Editing a minibinder against a Pseudomonas transcriptional regulator

Our target is a winged helix-turn-helix transcriptional regulator from Pseudomonas.

The target sequence: MSHSQSAATNTFEQLELTASCGTVMSLCIQQNVVRLHDHHFQLKPTPSRLLALLIRHGEQVVNRQTVLTEVWGYDFDPGTKIIDVQICYLRKALAAVHAPFEIKTHRGRGISLRSLGNVNVGNRSR

The starting minibinder: GLEEAFRLLREAKRVYAESGLRDAMIEEQIDIAQELLEDGKYDADLIGENIEQLIAFIKRMAQ

Every structure and outcome here comes from a model's prediction, and none from an experiment.

We begin with E28W+E35D, which is predicted to bind far more weakly than the start. Binder E28, on helix 2, lies against target K44 and T46 and hydrogen-bonds to T46, including its backbone, while binder E35 forms a salt bridge with target K92. Tryptophan cannot accept those hydrogen bonds and aspartate has less reach, but the variant has no reliable pose to check this against.

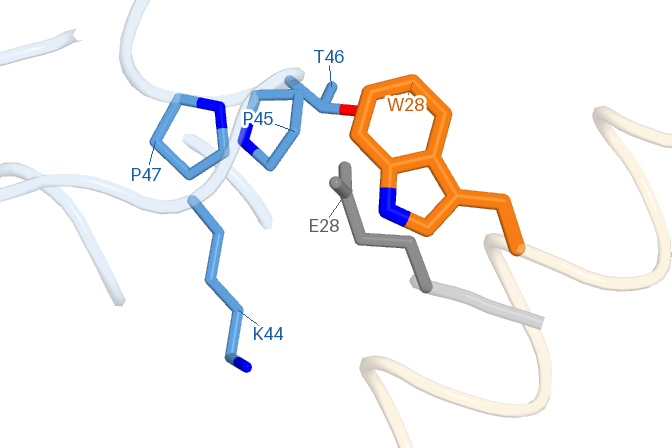
E28W near target K44, P45, T46 and P47, with the old side chain gray, the new one orange and the target's residues blue. Only one of the repeated predictions is pictured each time, with dashes for its possible hydrogen bonds; some don't hold up in repeat predictions, and the text doesn't count them.

With Q29V+Y42E, predicted affinity falls. On helix 2, glutamine's hydrogen bond to target Q86 is gone, and the short, nonpolar valine only grazes that area. In the binder's loop, position 42 trades contact with target K92 for C88. The missing hydrogen bond is a plausible cause.

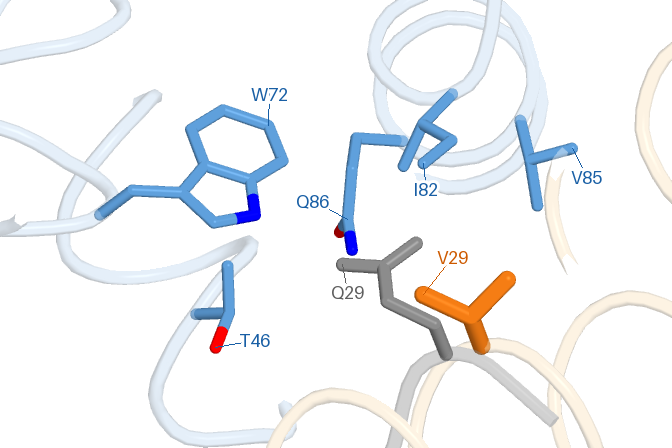
Q29V with target T46, W72, I82, V85 and Q86.

The next step, E35H+F57W, is strongly disfavored by the calculation. Histidine, usually uncharged, is a poor substitute in the salt bridge to target K92. Tryptophan enlarges a ring on binder helix 3 that rests on target Y74, F76 and P78. The model cannot place this variant with confidence, so either edit could be responsible.

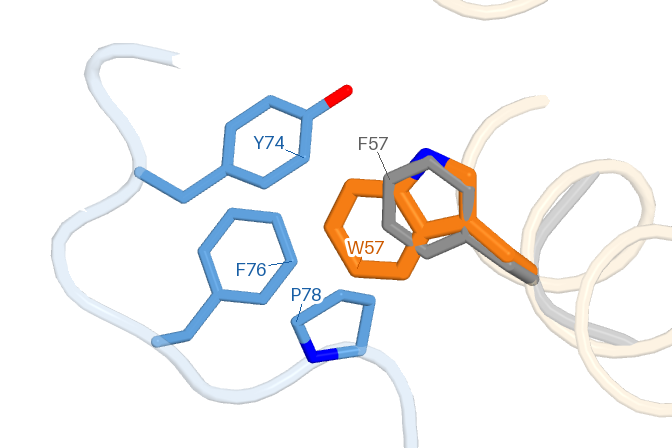
F57W laid onto the earlier design's pose, beside target Y74, F76 and P78.

L36W+Q53Y is expected to be a much weaker binder. L36, on binder helix 2, touches target C88 and Y89, and Q53, on helix 3, hydrogen-bonds to the backbone of target K81. Large rings may crowd these sites, though no dependable pose emerges.

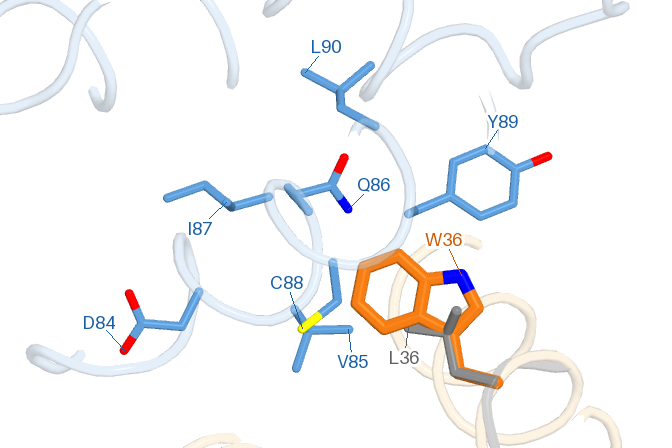
L36W laid onto the earlier design's pose, beside target residues D84 through L90.

R7K+E28L is predicted to be beneficial, and it becomes the current lead. Position 7, on binder helix 1, has no lasting target contact either way. Leucine gives up the hydrogen bonds to target T46 and settles against K44 and P45. Binder M25 now reaches target T46, and binder E35 packs and hydrogen-bonds with target Y89, although the bond from binder Q29 to target Q86 disappears. Nonpolar packing may be compensating for the lost polar contacts.

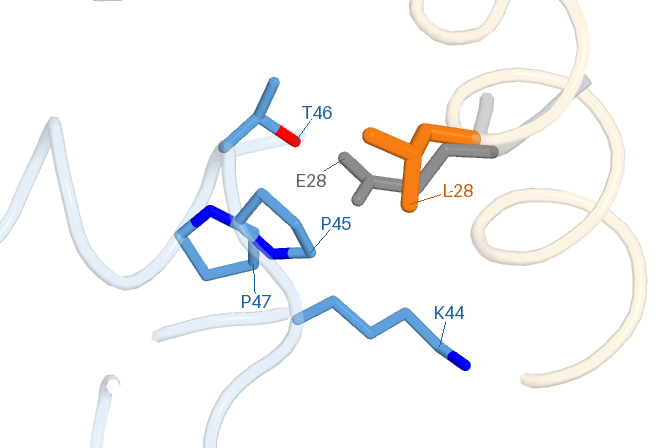
E28L with target K44, P45, T46 and P47.

For L28V+E35R, predicted affinity drops sharply. Valine is shorter than the leucine that reaches target K44 and P45, and it is less comfortable in a helix. Arginine puts a positive charge where glutamate paired with target K92. Repulsion is a reasonable guess, but the pose is too uncertain to show it.

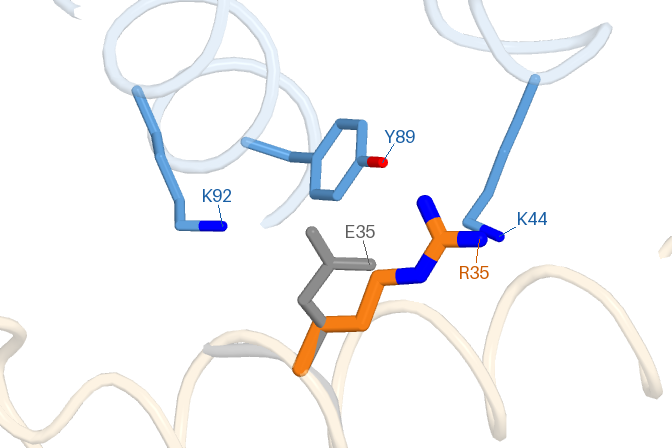
E35R laid onto the earlier design's pose, near target K44, Y89 and K92.

The calculation heavily disfavors L36Y+D39A. Tyrosine leaves target C88 for V85, keeps Y89 and hydrogen-bonds to Q86. Alanine removes a helix 2 charge that only brushes target K92 in the current lead. Contacts shift along the helix, with binder L28 losing target P45 and binder I32 losing target K44. Perhaps the ring displaces the helix, at a cost its new bond cannot repay.

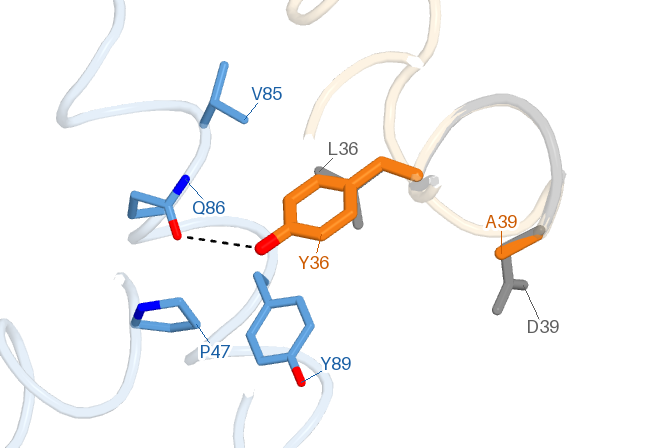
L36Y+D39A, with the old binder laid onto the new pose, near target P47, V85, Q86 and Y89.

L28E+N50F is predicted to bind more tightly, and we carry both edits forward. The restored glutamate recovers its hydrogen bonds to target T46. On helix 3, phenylalanine keeps asparagine's contacts with target K81 and V85 and adds I82, a largely nonpolar patch that should suit a ring. Binder Q29 regains its bond to target Q86 and binder E49 its salt bridge to target K81, while binder E35 and L36 let go of target Y89. Since E28 merely returns, F50 is the likelier source of the advance over the start, though it is never tested alone.

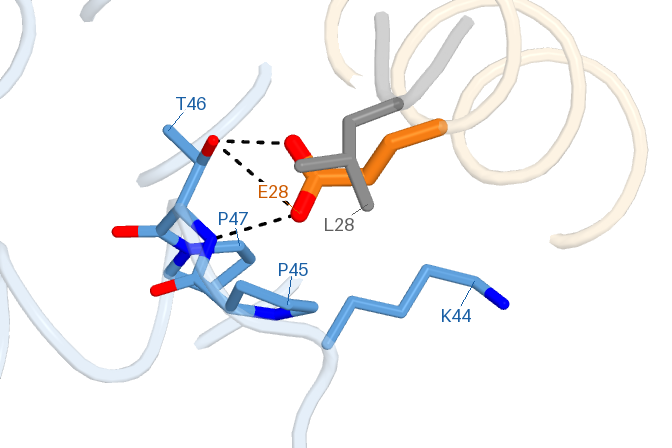
L28E with target K44, P45, T46 and P47.

D39E+L46E is predicted to be highly deleterious. The longer acid at binder position 39 still pairs with target K92. On helix 3, however, L46 rests against target K81 and D84, and glutamate there holds no stable contact. Placing a negative charge near target D84 is the probable problem.

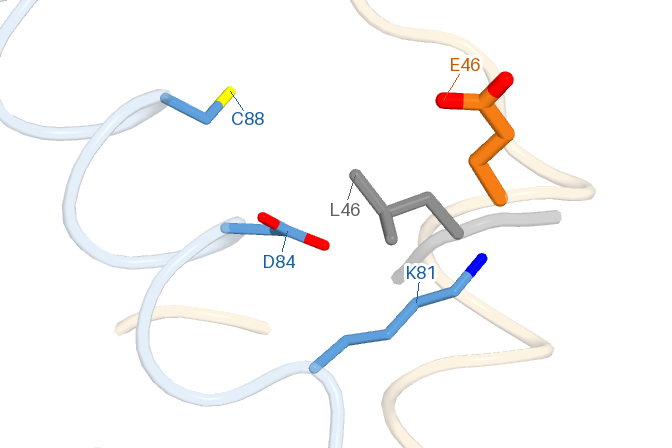
L46E with target K81, D84 and C88.

Predicted affinity also falls steeply with E28Y+L46V. Tyrosine replaces the carboxylate that bonds to target T46, and valine shortens the side chain reaching target K81 and D84. Without a trustworthy pose, we cannot say which matters more.

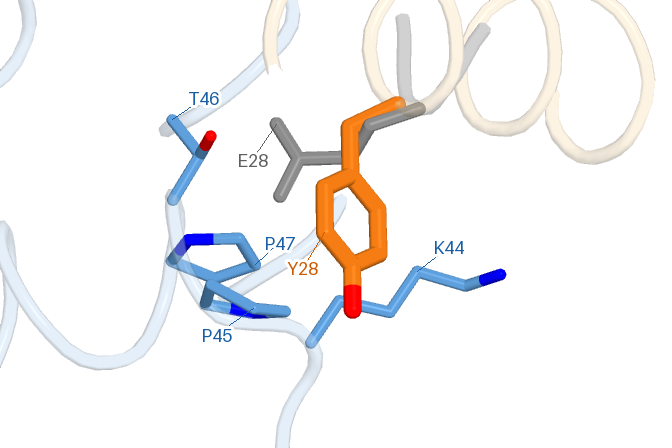
E28Y with target K44, P45, T46 and P47.

M25T+F50W is expected to bind far more weakly than the current lead. Methionine, on binder helix 2, spreads over target T46, W72 and F76, whereas the small threonine only skims that region. Tryptophan keeps the same partners as F50, but binder F57 and R60 lose target D77. Lost packing at 25 could explain the result, as could extra bulk at 50.

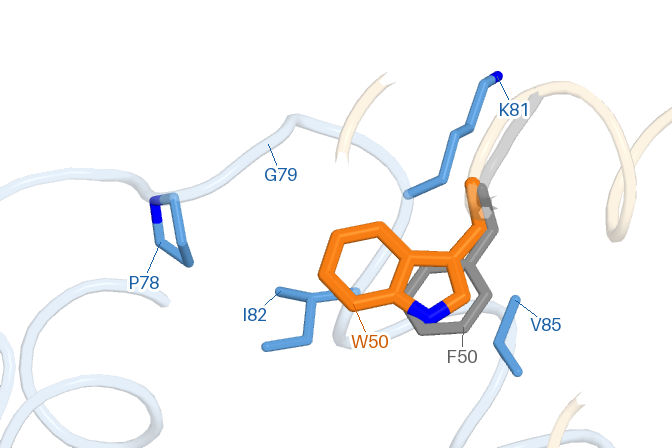
F50W with target P78, G79, K81, I82 and V85.

Q53E+F57I is disfavored by the calculation. Glutamate preserves glutamine's hydrogen bonds to target T80 and the K81 backbone. Isoleucine still touches target F76 and P78 but misses D77, and binder R60 loses its bond to the D77 backbone. The hold on this target loop seems looser, though the new charge may also matter.

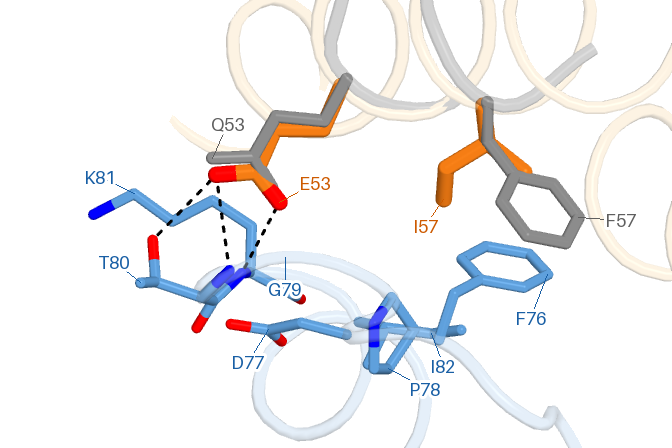
Q53E+F57I along target residues F76 through I82.

E28D+Q53E is predicted to be a weaker binder. Aspartate retains the hydrogen bonds to target T46 but no longer packs against K44 or T46, suggesting that glutamate's length is useful. This time binder E53 loses the hydrogen bonds to target T80 and K81, so it looks like an unreliable replacement for glutamine.

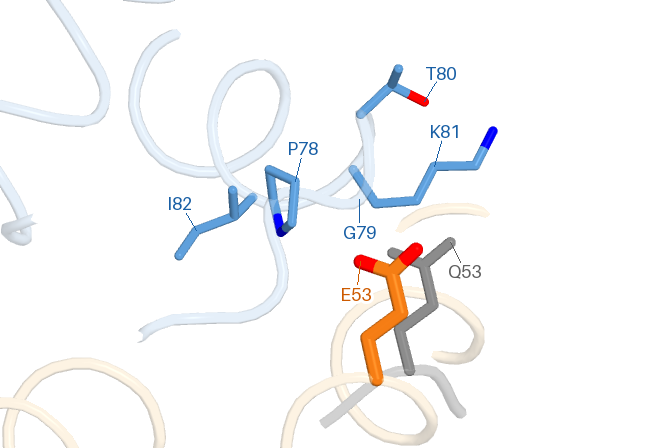
Q53E along target residues P78 through I82.

The pair L46M+F50H is predicted to be deleterious. Methionine keeps leucine's partners and adds target V85. The smaller, more polar histidine holds target I82 and V85 but loses K81, and the salt bridge from binder E49 to that lysine also breaks. Poorer coverage of K81 may outweigh the added contact.

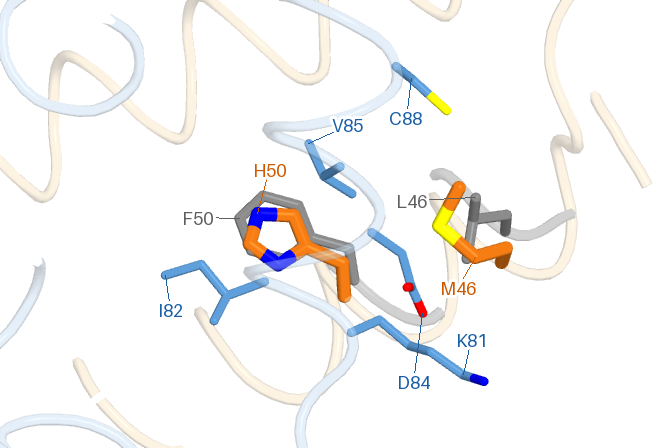
L46M+F50H with target K81, I82, D84, V85 and C88.

With Q29L+L46V, predicted affinity plunges. Leucine at 29 touches target F76 in place of I82 and cannot hydrogen-bond to Q86. Valine at 46 loses target D84 and hardly reaches K81. Both losses echo earlier steps, and both may contribute.

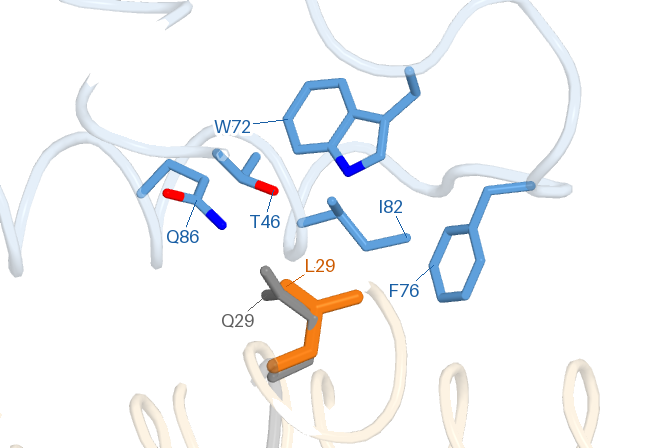
Q29L with target T46, W72, F76, I82 and Q86.

Y42G+F57M is predicted to be neutral, so the current lead stays. Glycine gives up the binder loop's contact with target C88, and methionine keeps none of phenylalanine's contacts with target F76, D77 and P78. The contacts do not explain why so much can go at so little cost.

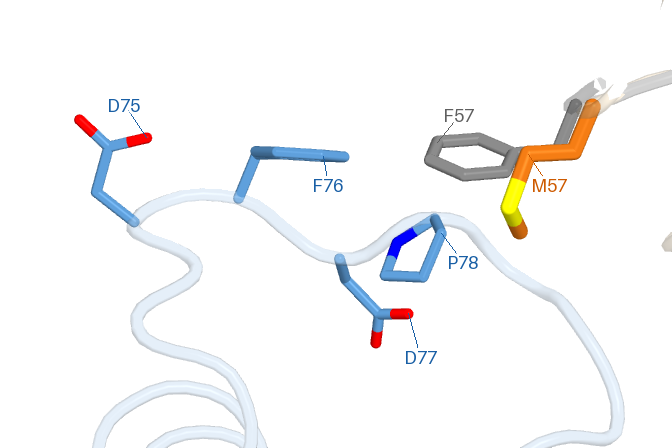
F57M beside target D75, F76, D77 and P78.

The best design overall is the one from step eight. It differs from the start by R7K+N50F, has a confidently modelled interface and is expected to be a much stronger binder.

Its sequence: GLEEAFKLLREAKRVYAESGLRDAMIEEQIDIAQELLEDGKYDADLIGEFIEQLIAFIKRMAQ

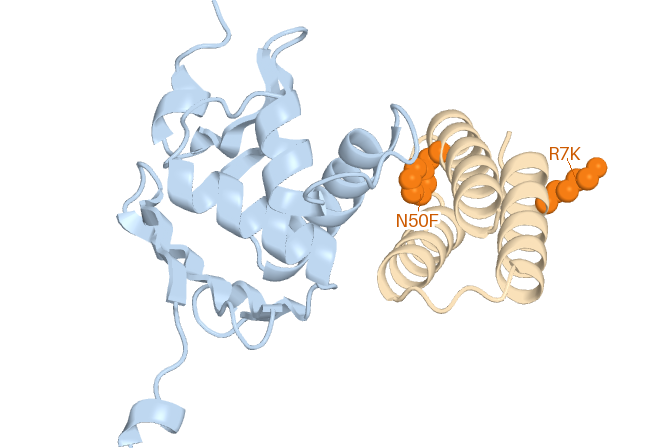
The final complex, with the target pale blue, the binder pale orange and the side chains that differ from the start as orange spheres.

So what does this target want? Our edits all come in pairs, so the lessons for single positions are inferences. On binder helix 3, the predictions favor phenylalanine at 50 over target K81, I82 and V85, with leucine at 46, an acid at 49 to pair with target K81, and glutamine at 53 to bond with target T80 and the K81 backbone.

On helix 2, they favor methionine at 25 against target W72 and F76, glutamine at 29 for target Q86, and leucine-sized side chains at 32 and 36 against target P47, Y89 and C88. Position 28 suits glutamate bonded to target T46, with leucine a workable alternative, and acids at 35 and 39 meet target K44 and K92. The rings at binder positions 42 and 57 appear less essential.

The predictions argue against large aromatics at 28 and 36, shorter side chains at 25, 28 and 46, nonpolar replacements at 29, a positive charge at 35, and acids at 46 or 53.